Mutating a nanobody against a CopG family transcriptional regulator

The target is a bacterial CopG family transcriptional regulator.

Target sequence: MPRATLTFTLPEEESEHRAALEGSAARLLLWEIDQHCRSLVKHGAPSPETRTLAEEIRRMIRETDGVTLD

Starting nanobody, numbered sequentially along the chain: QVQLVESGGGLVQPGGSLRLSCAASGFTSGIRTVAWFRQAPGKEREGVSWLLLSIGFRTYVDSVKDRFTISRHNANNTVYLQMNMLKPEDTAIYYCAALVRLPGGTSYSGEWYWGQGTQVTVSS

Structure prediction before any mutation:
Amino acid sequence: MPRATLTFTLPEEESEHRAALEGSAARLLLWEIDQHCRSLVKHGAPSPETRTLAEEIRRMIRETDGVTLD
Amino acid sequence: QVQLVESGGGLVQPGGSLRLSCAASGFTSGIRTVAWFRQAPGKEREGVSWLLLSIGFRTYVDSVKDRFTISRHNANNTVYLQMNMLKPEDTAIYYCAALVRLPGGTSYSGEWYWGQGTQVTVSS
């Protein structure tokens, strides 16, 4: 079973350390937003403008998935 | 693994109010979104409102904006739908639904769980 460790020099790398601590929650929120937009488009009878925006948000999230943030 | 039980439906005159409750049990820590849907006779089930639990973000379909309010009580795993200024067009079976993030997945995956529904009838 492989293991991984992330190491940070504080306080110099405080921003990077905070990003690492928050990354799991941030990715989960992106998933929740995507699923909400999907449900709204599919079941919410949105106006054309709302549909377009929701579909654009879903596309933005897909393009972020798999991108490492600094 | 999530059980949802709706209550609070009934018969009300146009202009009246009702408050629906959705009590969740089982694997409730996995619930990420709670939503209300409704289905009128002969129509497809449609979304009404969504609550993203992590951030408290609420969404409503246009037909119920300013009349319906989704909320939750953190202590008892209960979500509410306050329905004001009810119209005959709001007559439907109202369903509570929960999007649950499944544990152990390495990619995004989840499942919607549904309650049995509660009847709301708006009639003179």

All structures and binding outcomes here are predicted by computation, and none has been measured.

The first mutant combines Thr59 to Asn in CDR2 with Arg101 to Val, Tyr108 to Val and Gly110 to Ile in CDR3, and is expected to hurt badly. In the starting design, Thr59 hydrogen bonds to target His36, Arg101 and Tyr108 lie against target Trp31, and Tyr108 also meets target Arg27. The mutant has no reliable docked position. Shorter side chains may leave the tryptophan uncovered, but no single mutation can be blamed.

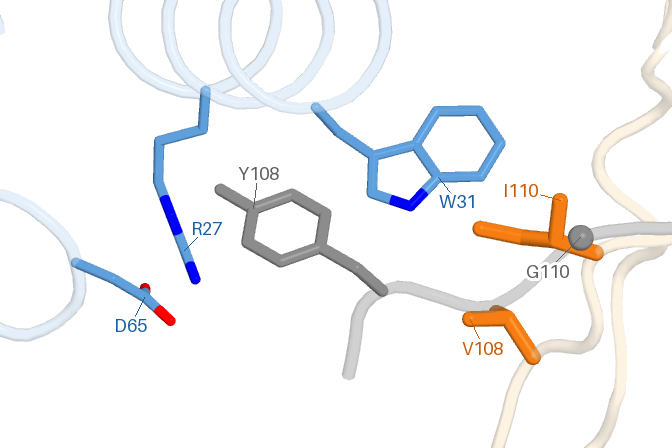
Tyr108 to Val and Gly110 to Ile, overlaid on the earlier pose near target Arg27, Trp31 and Asp65, with old side chains gray, new ones orange and target residues blue. These views use one predicted model apiece and draw its polar contacts as dashes; the text goes by what most predictions agree on, which may be fewer bonds.

Ser107 to Gly, in CDR3, is expected to make no real difference. The serine has no consistent target contact and the glycine only grazes target Leu69 and Asp70, so there seems little to lose or gain. The starting sequence remains the working design.

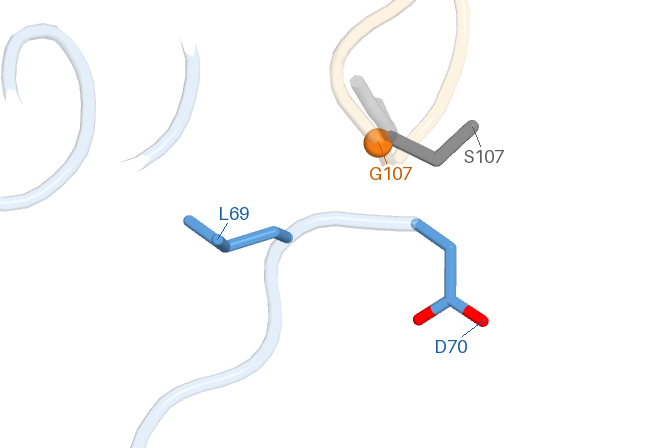
Ser107 to Gly beside target Leu69 and Asp70.

Leu52 to Ser, Leu99 to Asn, Arg101 to Gln and Tyr108 to Phe are together expected to hurt a great deal. Leu52 in CDR2 rests on target His36, and Leu99 in CDR3 on target Trp31 and Gln35. Making both polar plausibly removes useful nonpolar packing, although the other mutations may contribute and the model cannot place this mutant with confidence.

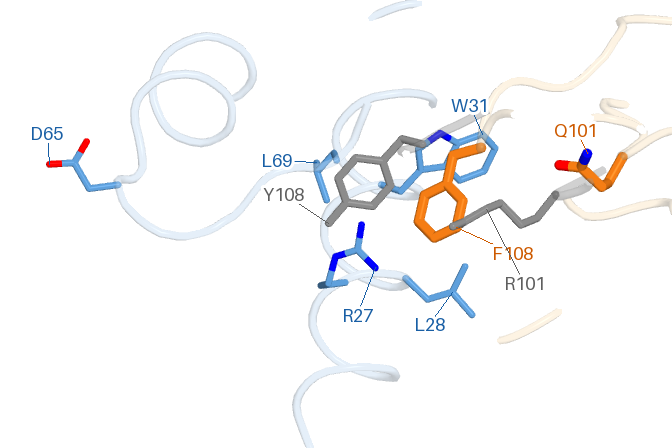
Tyr108 to Phe and Arg101 to Gln among target Arg27, Leu28, Trp31, Asp65 and Leu69.

On its own, Tyr108 to Asp is expected to hurt. The ring's packing on target Arg27 and Trp31 gives way to backbone hydrogen bonding with target Trp31 and Gln35, and the new carboxylate sits close to target Asp70. Lost aromatic surface and repulsion between like charges probably outweigh the hydrogen bonding.

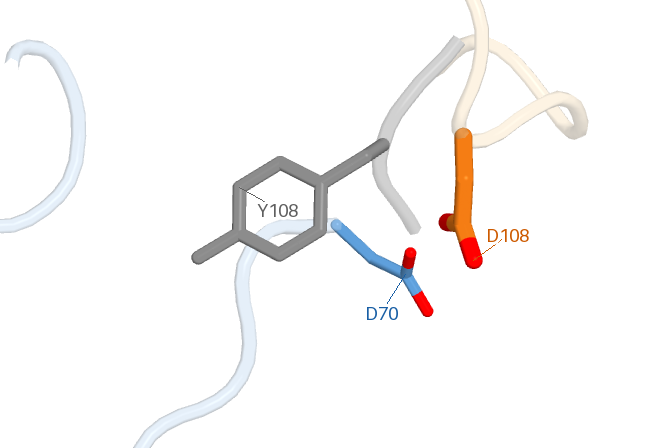
Tyr108 to Asp near target Asp70, with the old binder overlaid on the new pose.

Leu99 to Ile is also expected to hurt. Isoleucine keeps the contacts with target Trp31 and Gln35, while binder Leu52 gains packing on target Glu32 and binder Trp112 on target Ser39. These contacts do not explain the decline. Branching closer to the backbone may suit the loop less well.

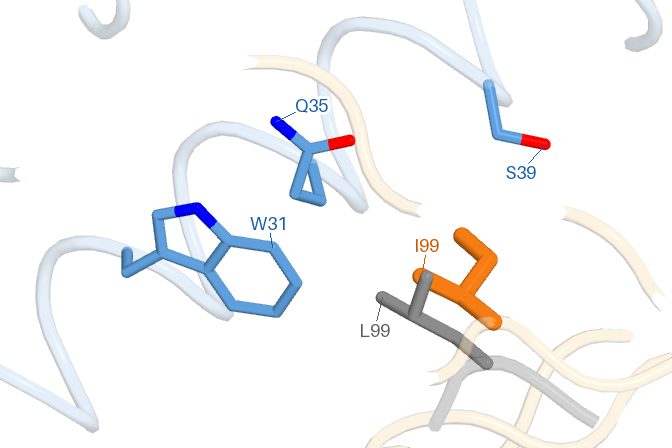
Leu99 to Ile with target Trp31, Gln35 and Ser39.

With Leu52 to Phe, the mutation is expected to hurt severely. Leucine fits against target His36 on the helix, whereas the phenylalanine mutant finds no convincing binding mode. Both residues are hydrophobic, so the likely trouble is a large, rigid ring in a confined space.

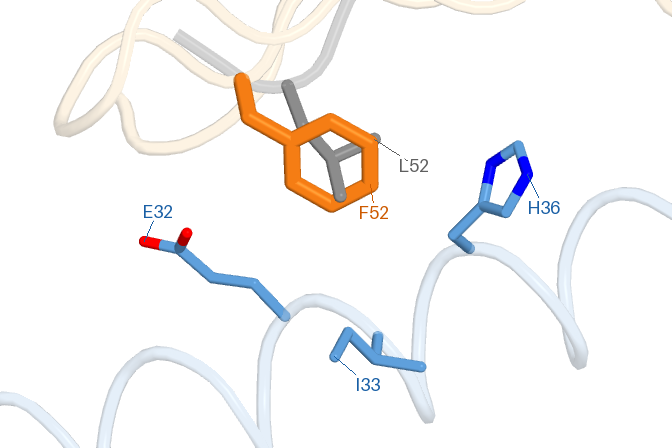
Leu52 to Phe next to target Glu32, Ile33 and His36.

The next mutant carries Ser54 to Gly, Leu99 to Thr, Arg101 to Lys and Ser109 to Gly, and is expected to hurt greatly. Glycine lacks the hydroxyl with which Ser54 in CDR2 hydrogen bonds to target Glu32, and threonine offers target Trp31 less nonpolar surface than Leu99. Ser109 only brushes that tryptophan. The docking is too uncertain to show which change matters.

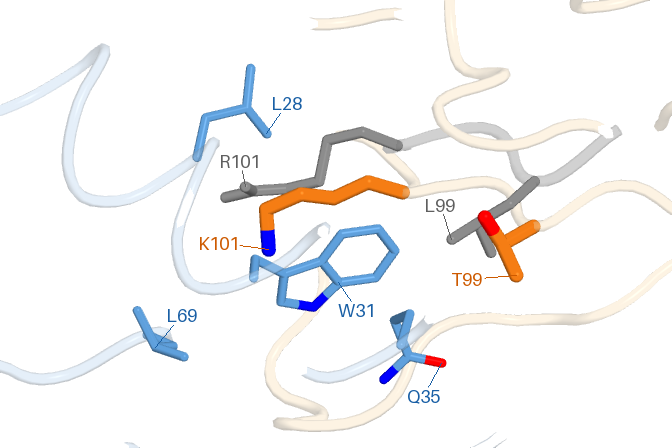
Arg101 to Lys and Leu99 to Thr near target Leu28, Trp31, Gln35 and Leu69.

Arg32 to Leu, Thr59 to Gln, Leu99 to His and Gly110 to Phe are expected to hurt heavily as a set. Binder Arg32, in CDR1, lies across target Leu28, Trp31 and Glu32, so leucine removes a positive charge beside an acid. The other mutations alter contacts with target His36 and Trp31. No dependable pose emerges, and their effects cannot be separated.

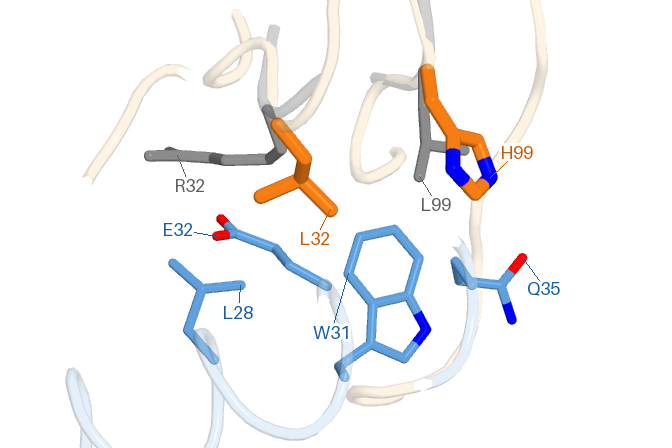
Arg32 to Leu and Leu99 to His, overlaid on the earlier pose at target Leu28, Trp31, Glu32 and Gln35.

Arg32 to Gln alone is expected to hurt badly. Glutamine is polar but shorter and neutral, and the mutant cannot be docked reliably. This suggests that the position needs arginine's reach across target Leu28 and Trp31, its charge next to target Glu32, or both.

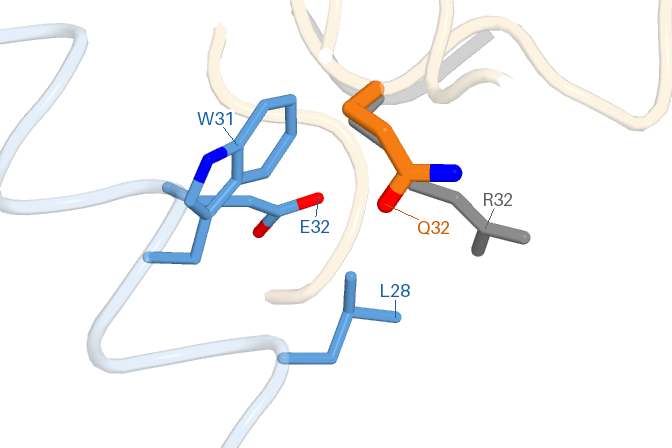
Arg32 to Gln facing target Leu28, Trp31 and Glu32.

Combining Leu52 to Trp, Val100 to Leu, Tyr108 to Phe and Gly110 to Pro is expected to hurt by a wide margin. Val100 and Gly110 have only glancing contact with target Trp31, though proline could distort CDR3. Tryptophan at 52 may crowd target His36, as suspected for phenylalanine. Without a trustworthy complex, both ideas remain guesses.

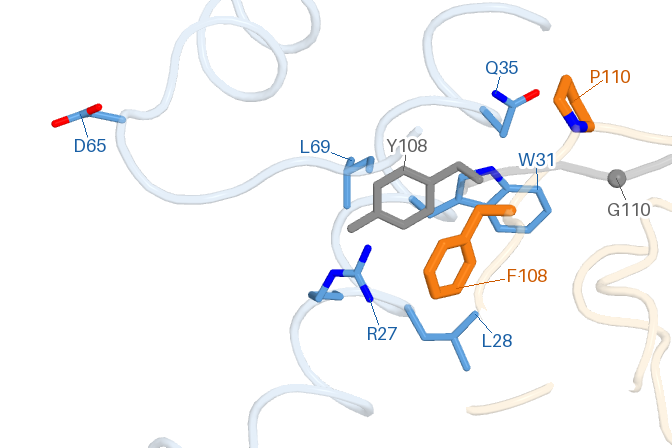
Tyr108 to Phe and Gly110 to Pro near target Arg27, Leu28, Trp31, Gln35, Asp65 and Leu69.

Trp50 to Val, in CDR2, is expected to hurt sharply. The tryptophan spreads over target His36, Ser39 and Leu40 and hydrogen bonds to that serine. Valine can neither cover this stretch of helix nor make the side-chain bond, which probably explains why no well-defined complex is predicted.

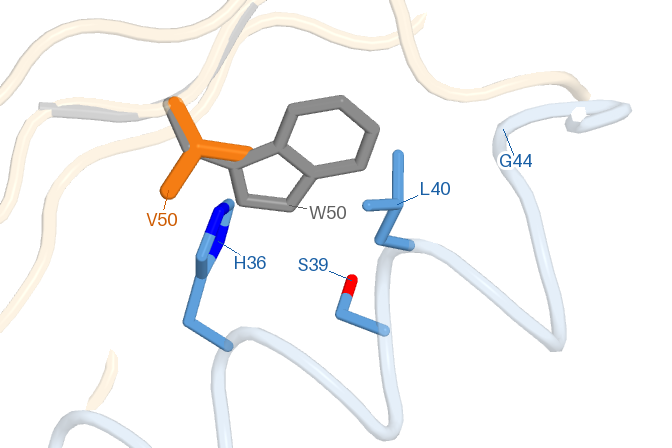
Trp50 to Val, overlaid on the earlier pose at target His36, Ser39, Leu40 and Gly44.

A mutant with Leu52 to Phe, Ile55 to Glu, Thr59 to Pro and Tyr108 to Arg is expected to hurt substantially. Its placement is uncertain, and Phe52 is already very damaging alone. In addition, glutamate puts a charge where Ile55 meets the nonpolar target Leu29, proline removes the hydroxyl facing target His36, and arginine replaces the ring against target Trp31.

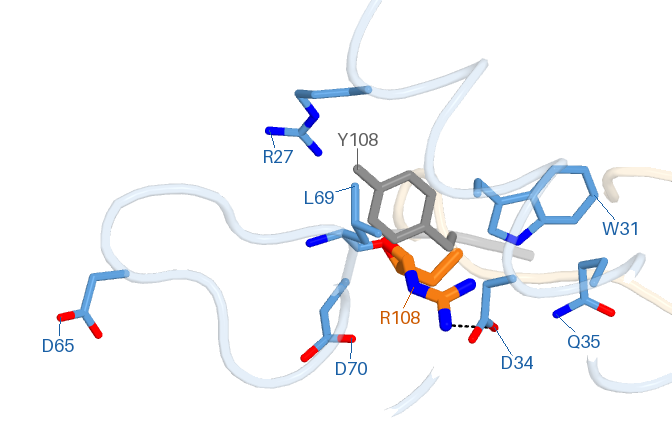
Tyr108 to Arg among target residues including Arg27, Trp31, Asp34, Asp65 and Asp70.

Phe57 to Trp, in CDR2, is expected to help. Phenylalanine hardly reaches target His36, while tryptophan settles against both His36 and Cys37 of the target. Elsewhere, binder Leu52 picks up target Glu32, and binder Ser107 hydrogen bonds to the backbone of target Asp70. The larger ring appears to close a gap at the helix. This mutant becomes the working design.

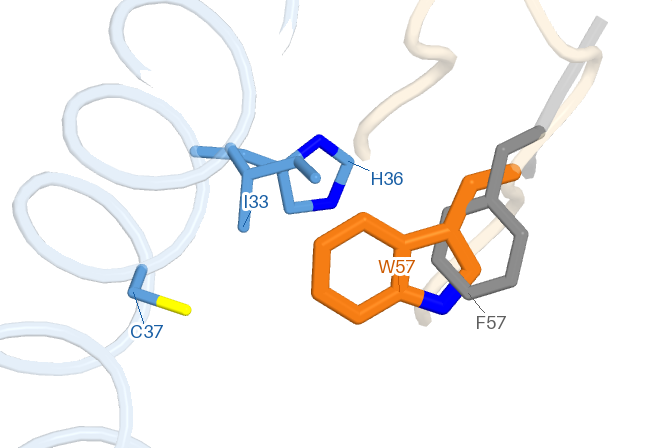
Phe57 to Trp by target Ile33, His36 and Cys37.

In this background, Thr59 to Arg is expected to hurt a great deal. Arginine still touches target His36 but loses threonine's hydrogen bond to it. Binder Trp57 also comes off target His36 and Cys37, and binder Ser107 loses its bond to target Asp70. The long side chain probably disturbs its neighbor's fit.

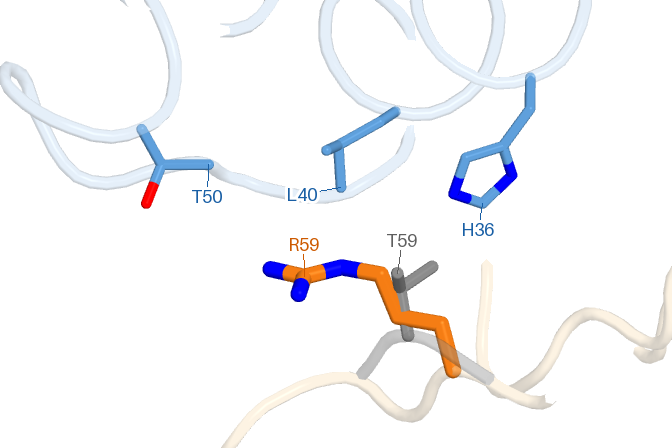
Thr59 to Arg near target His36, Leu40 and Thr50.

Leu99 to Ile, now alongside Trp57, is again expected to hurt. Packing on target Trp31 and Gln35 persists, but binder Ser107 loses its hydrogen bond and packing with target Asp70. The same result in both backgrounds suggests a preference for leucine's shape.

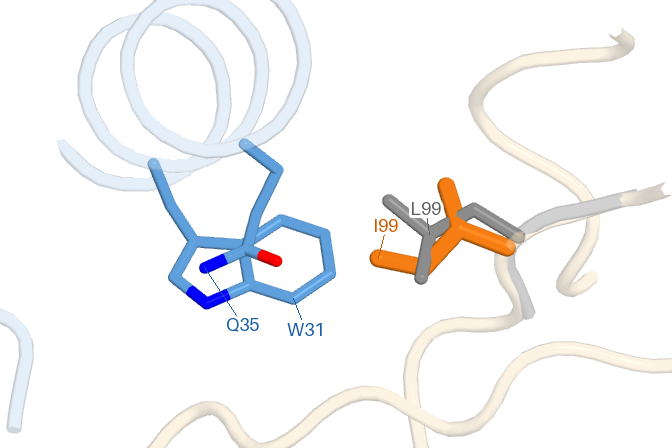
Leu99 to Ile against target Trp31 and Gln35.

Gly30 to Ser, Arg101 to Leu, Thr106 to Gly and Ser107 to Gly are jointly expected to help. Position 30 in CDR1 has no lasting target contact before or after. Leu101 keeps the packing on target Trp31 with an uncharged side chain suited to the ring. Gly106 forms a backbone hydrogen bond to target Arg27, which threonine only skimmed, while Gly107 gives up the bond to target Asp70. The gain cannot be assigned to any one mutation, and all four enter the working design.

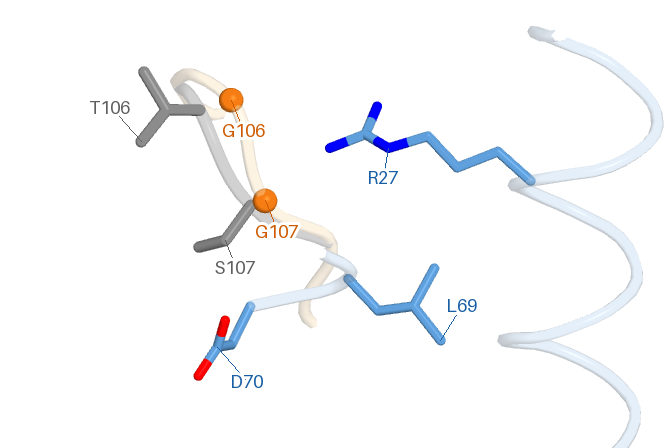
Ser107 to Gly and Thr106 to Gly near target Arg27, Leu69 and Asp70.

Trp57 to Ser, Gly104 to Asp, Gly106 to Ser and Trp112 to Tyr are expected to hurt severely in combination. Ser57 no longer holds target His36 and Cys37, binder Leu52 leaves target Glu32, and binder Tyr108 leaves target Leu69. Ser106 retains the backbone bond to target Arg27, position 104 stays clear of the target, and position 112 still just grazes target Ser39. Losing Trp57 is the likeliest cause, though it is not isolated here.

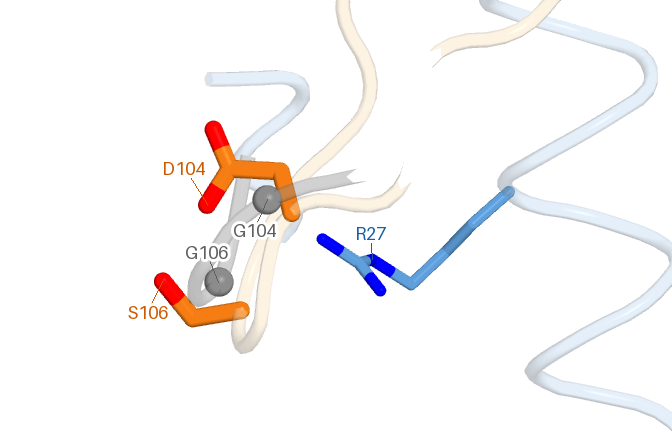
Gly106 to Ser and Gly104 to Asp, shown with target Arg27.

Ile55 to Val is expected to leave binding about the same. Both side chains rest on target Leu29, so the slightly smaller hydrophobe seems sufficient. The working design keeps isoleucine.

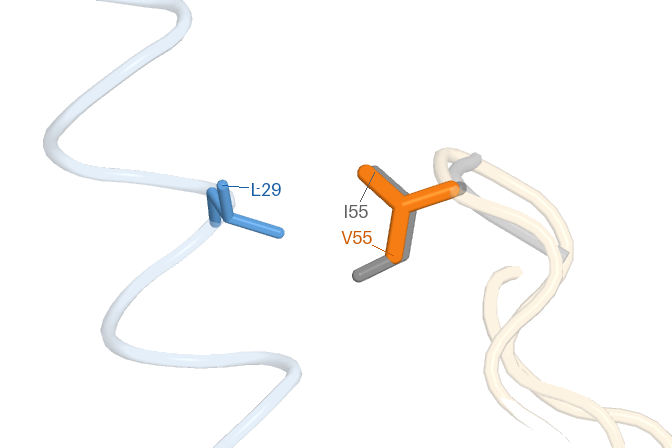
Ile55 to Val against target Leu29.

Gly106 to Leu is expected to neither help nor hurt appreciably. The backbone hydrogen bond to target Arg27 disappears and leucine makes only a light touch, which suggests that this bond is not essential. Glycine stays.

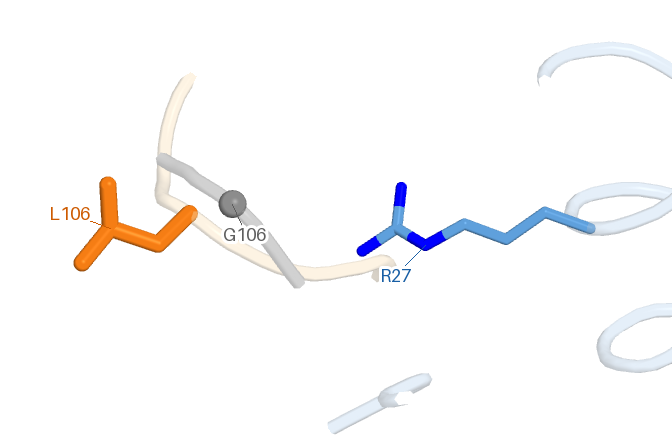
Gly106 to Leu beside target Arg27.

The best design carries Gly30 to Ser, Phe57 to Trp, Arg101 to Leu, Thr106 to Gly and Ser107 to Gly. It is expected to bind far better than the starting nanobody, although its modelled interface is only moderately confident.

Final sequence: QVQLVESGGGLVQPGGSLRLSCAASGFTSSIRTVAWFRQAPGKEREGVSWLLLSIGWRTYVDSVKDRFTISRHNANNTVYLQMNMLKPEDTAIYYCAALVLLPGGGGYSGEWYWGQGTQVTVSS

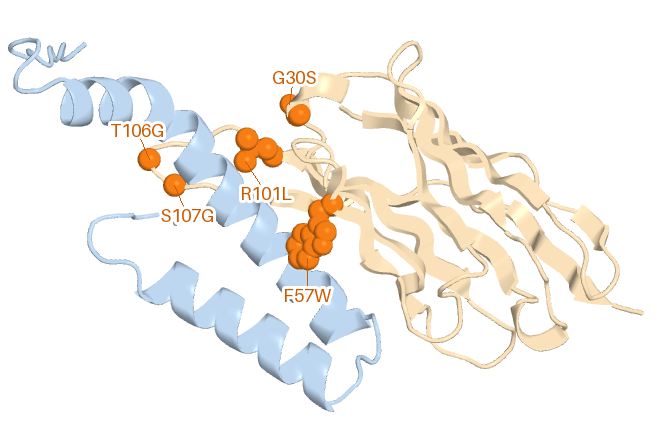
The final complex, with the target pale blue, the binder pale orange and side chains that differ from the start as orange spheres.

The predictions favor a binder that covers the target's helical surface from Arg27 to His43 with closely fitted side chains. Around target Trp31 they favor Leu99, Leu101 and an aromatic Tyr108, which in the final model also hydrogen bonds to the backbone of target Leu28 and Leu69. Target Glu32 takes a salt bridge from binder Arg32, a hydrogen bond from Ser54 and packing from Leu52. Around target His36, the preference is for large rings at Trp50 and Trp57 and a small hydrogen-bonding Thr59. Target Leu29 accepts isoleucine or valine at binder position 55. Framework residues Phe37, Gly47 and Val61 meet target His43 and Gly44, but no mutant tests them.

Binder positions 106 and 107 appear tolerant. The predictions argue against shrinking Trp50, replacing Arg32 with a neutral residue, placing a ring at 52 or arginine at 59, swapping Leu99 for isoleucine, and putting an acid at 108 near target Asp70.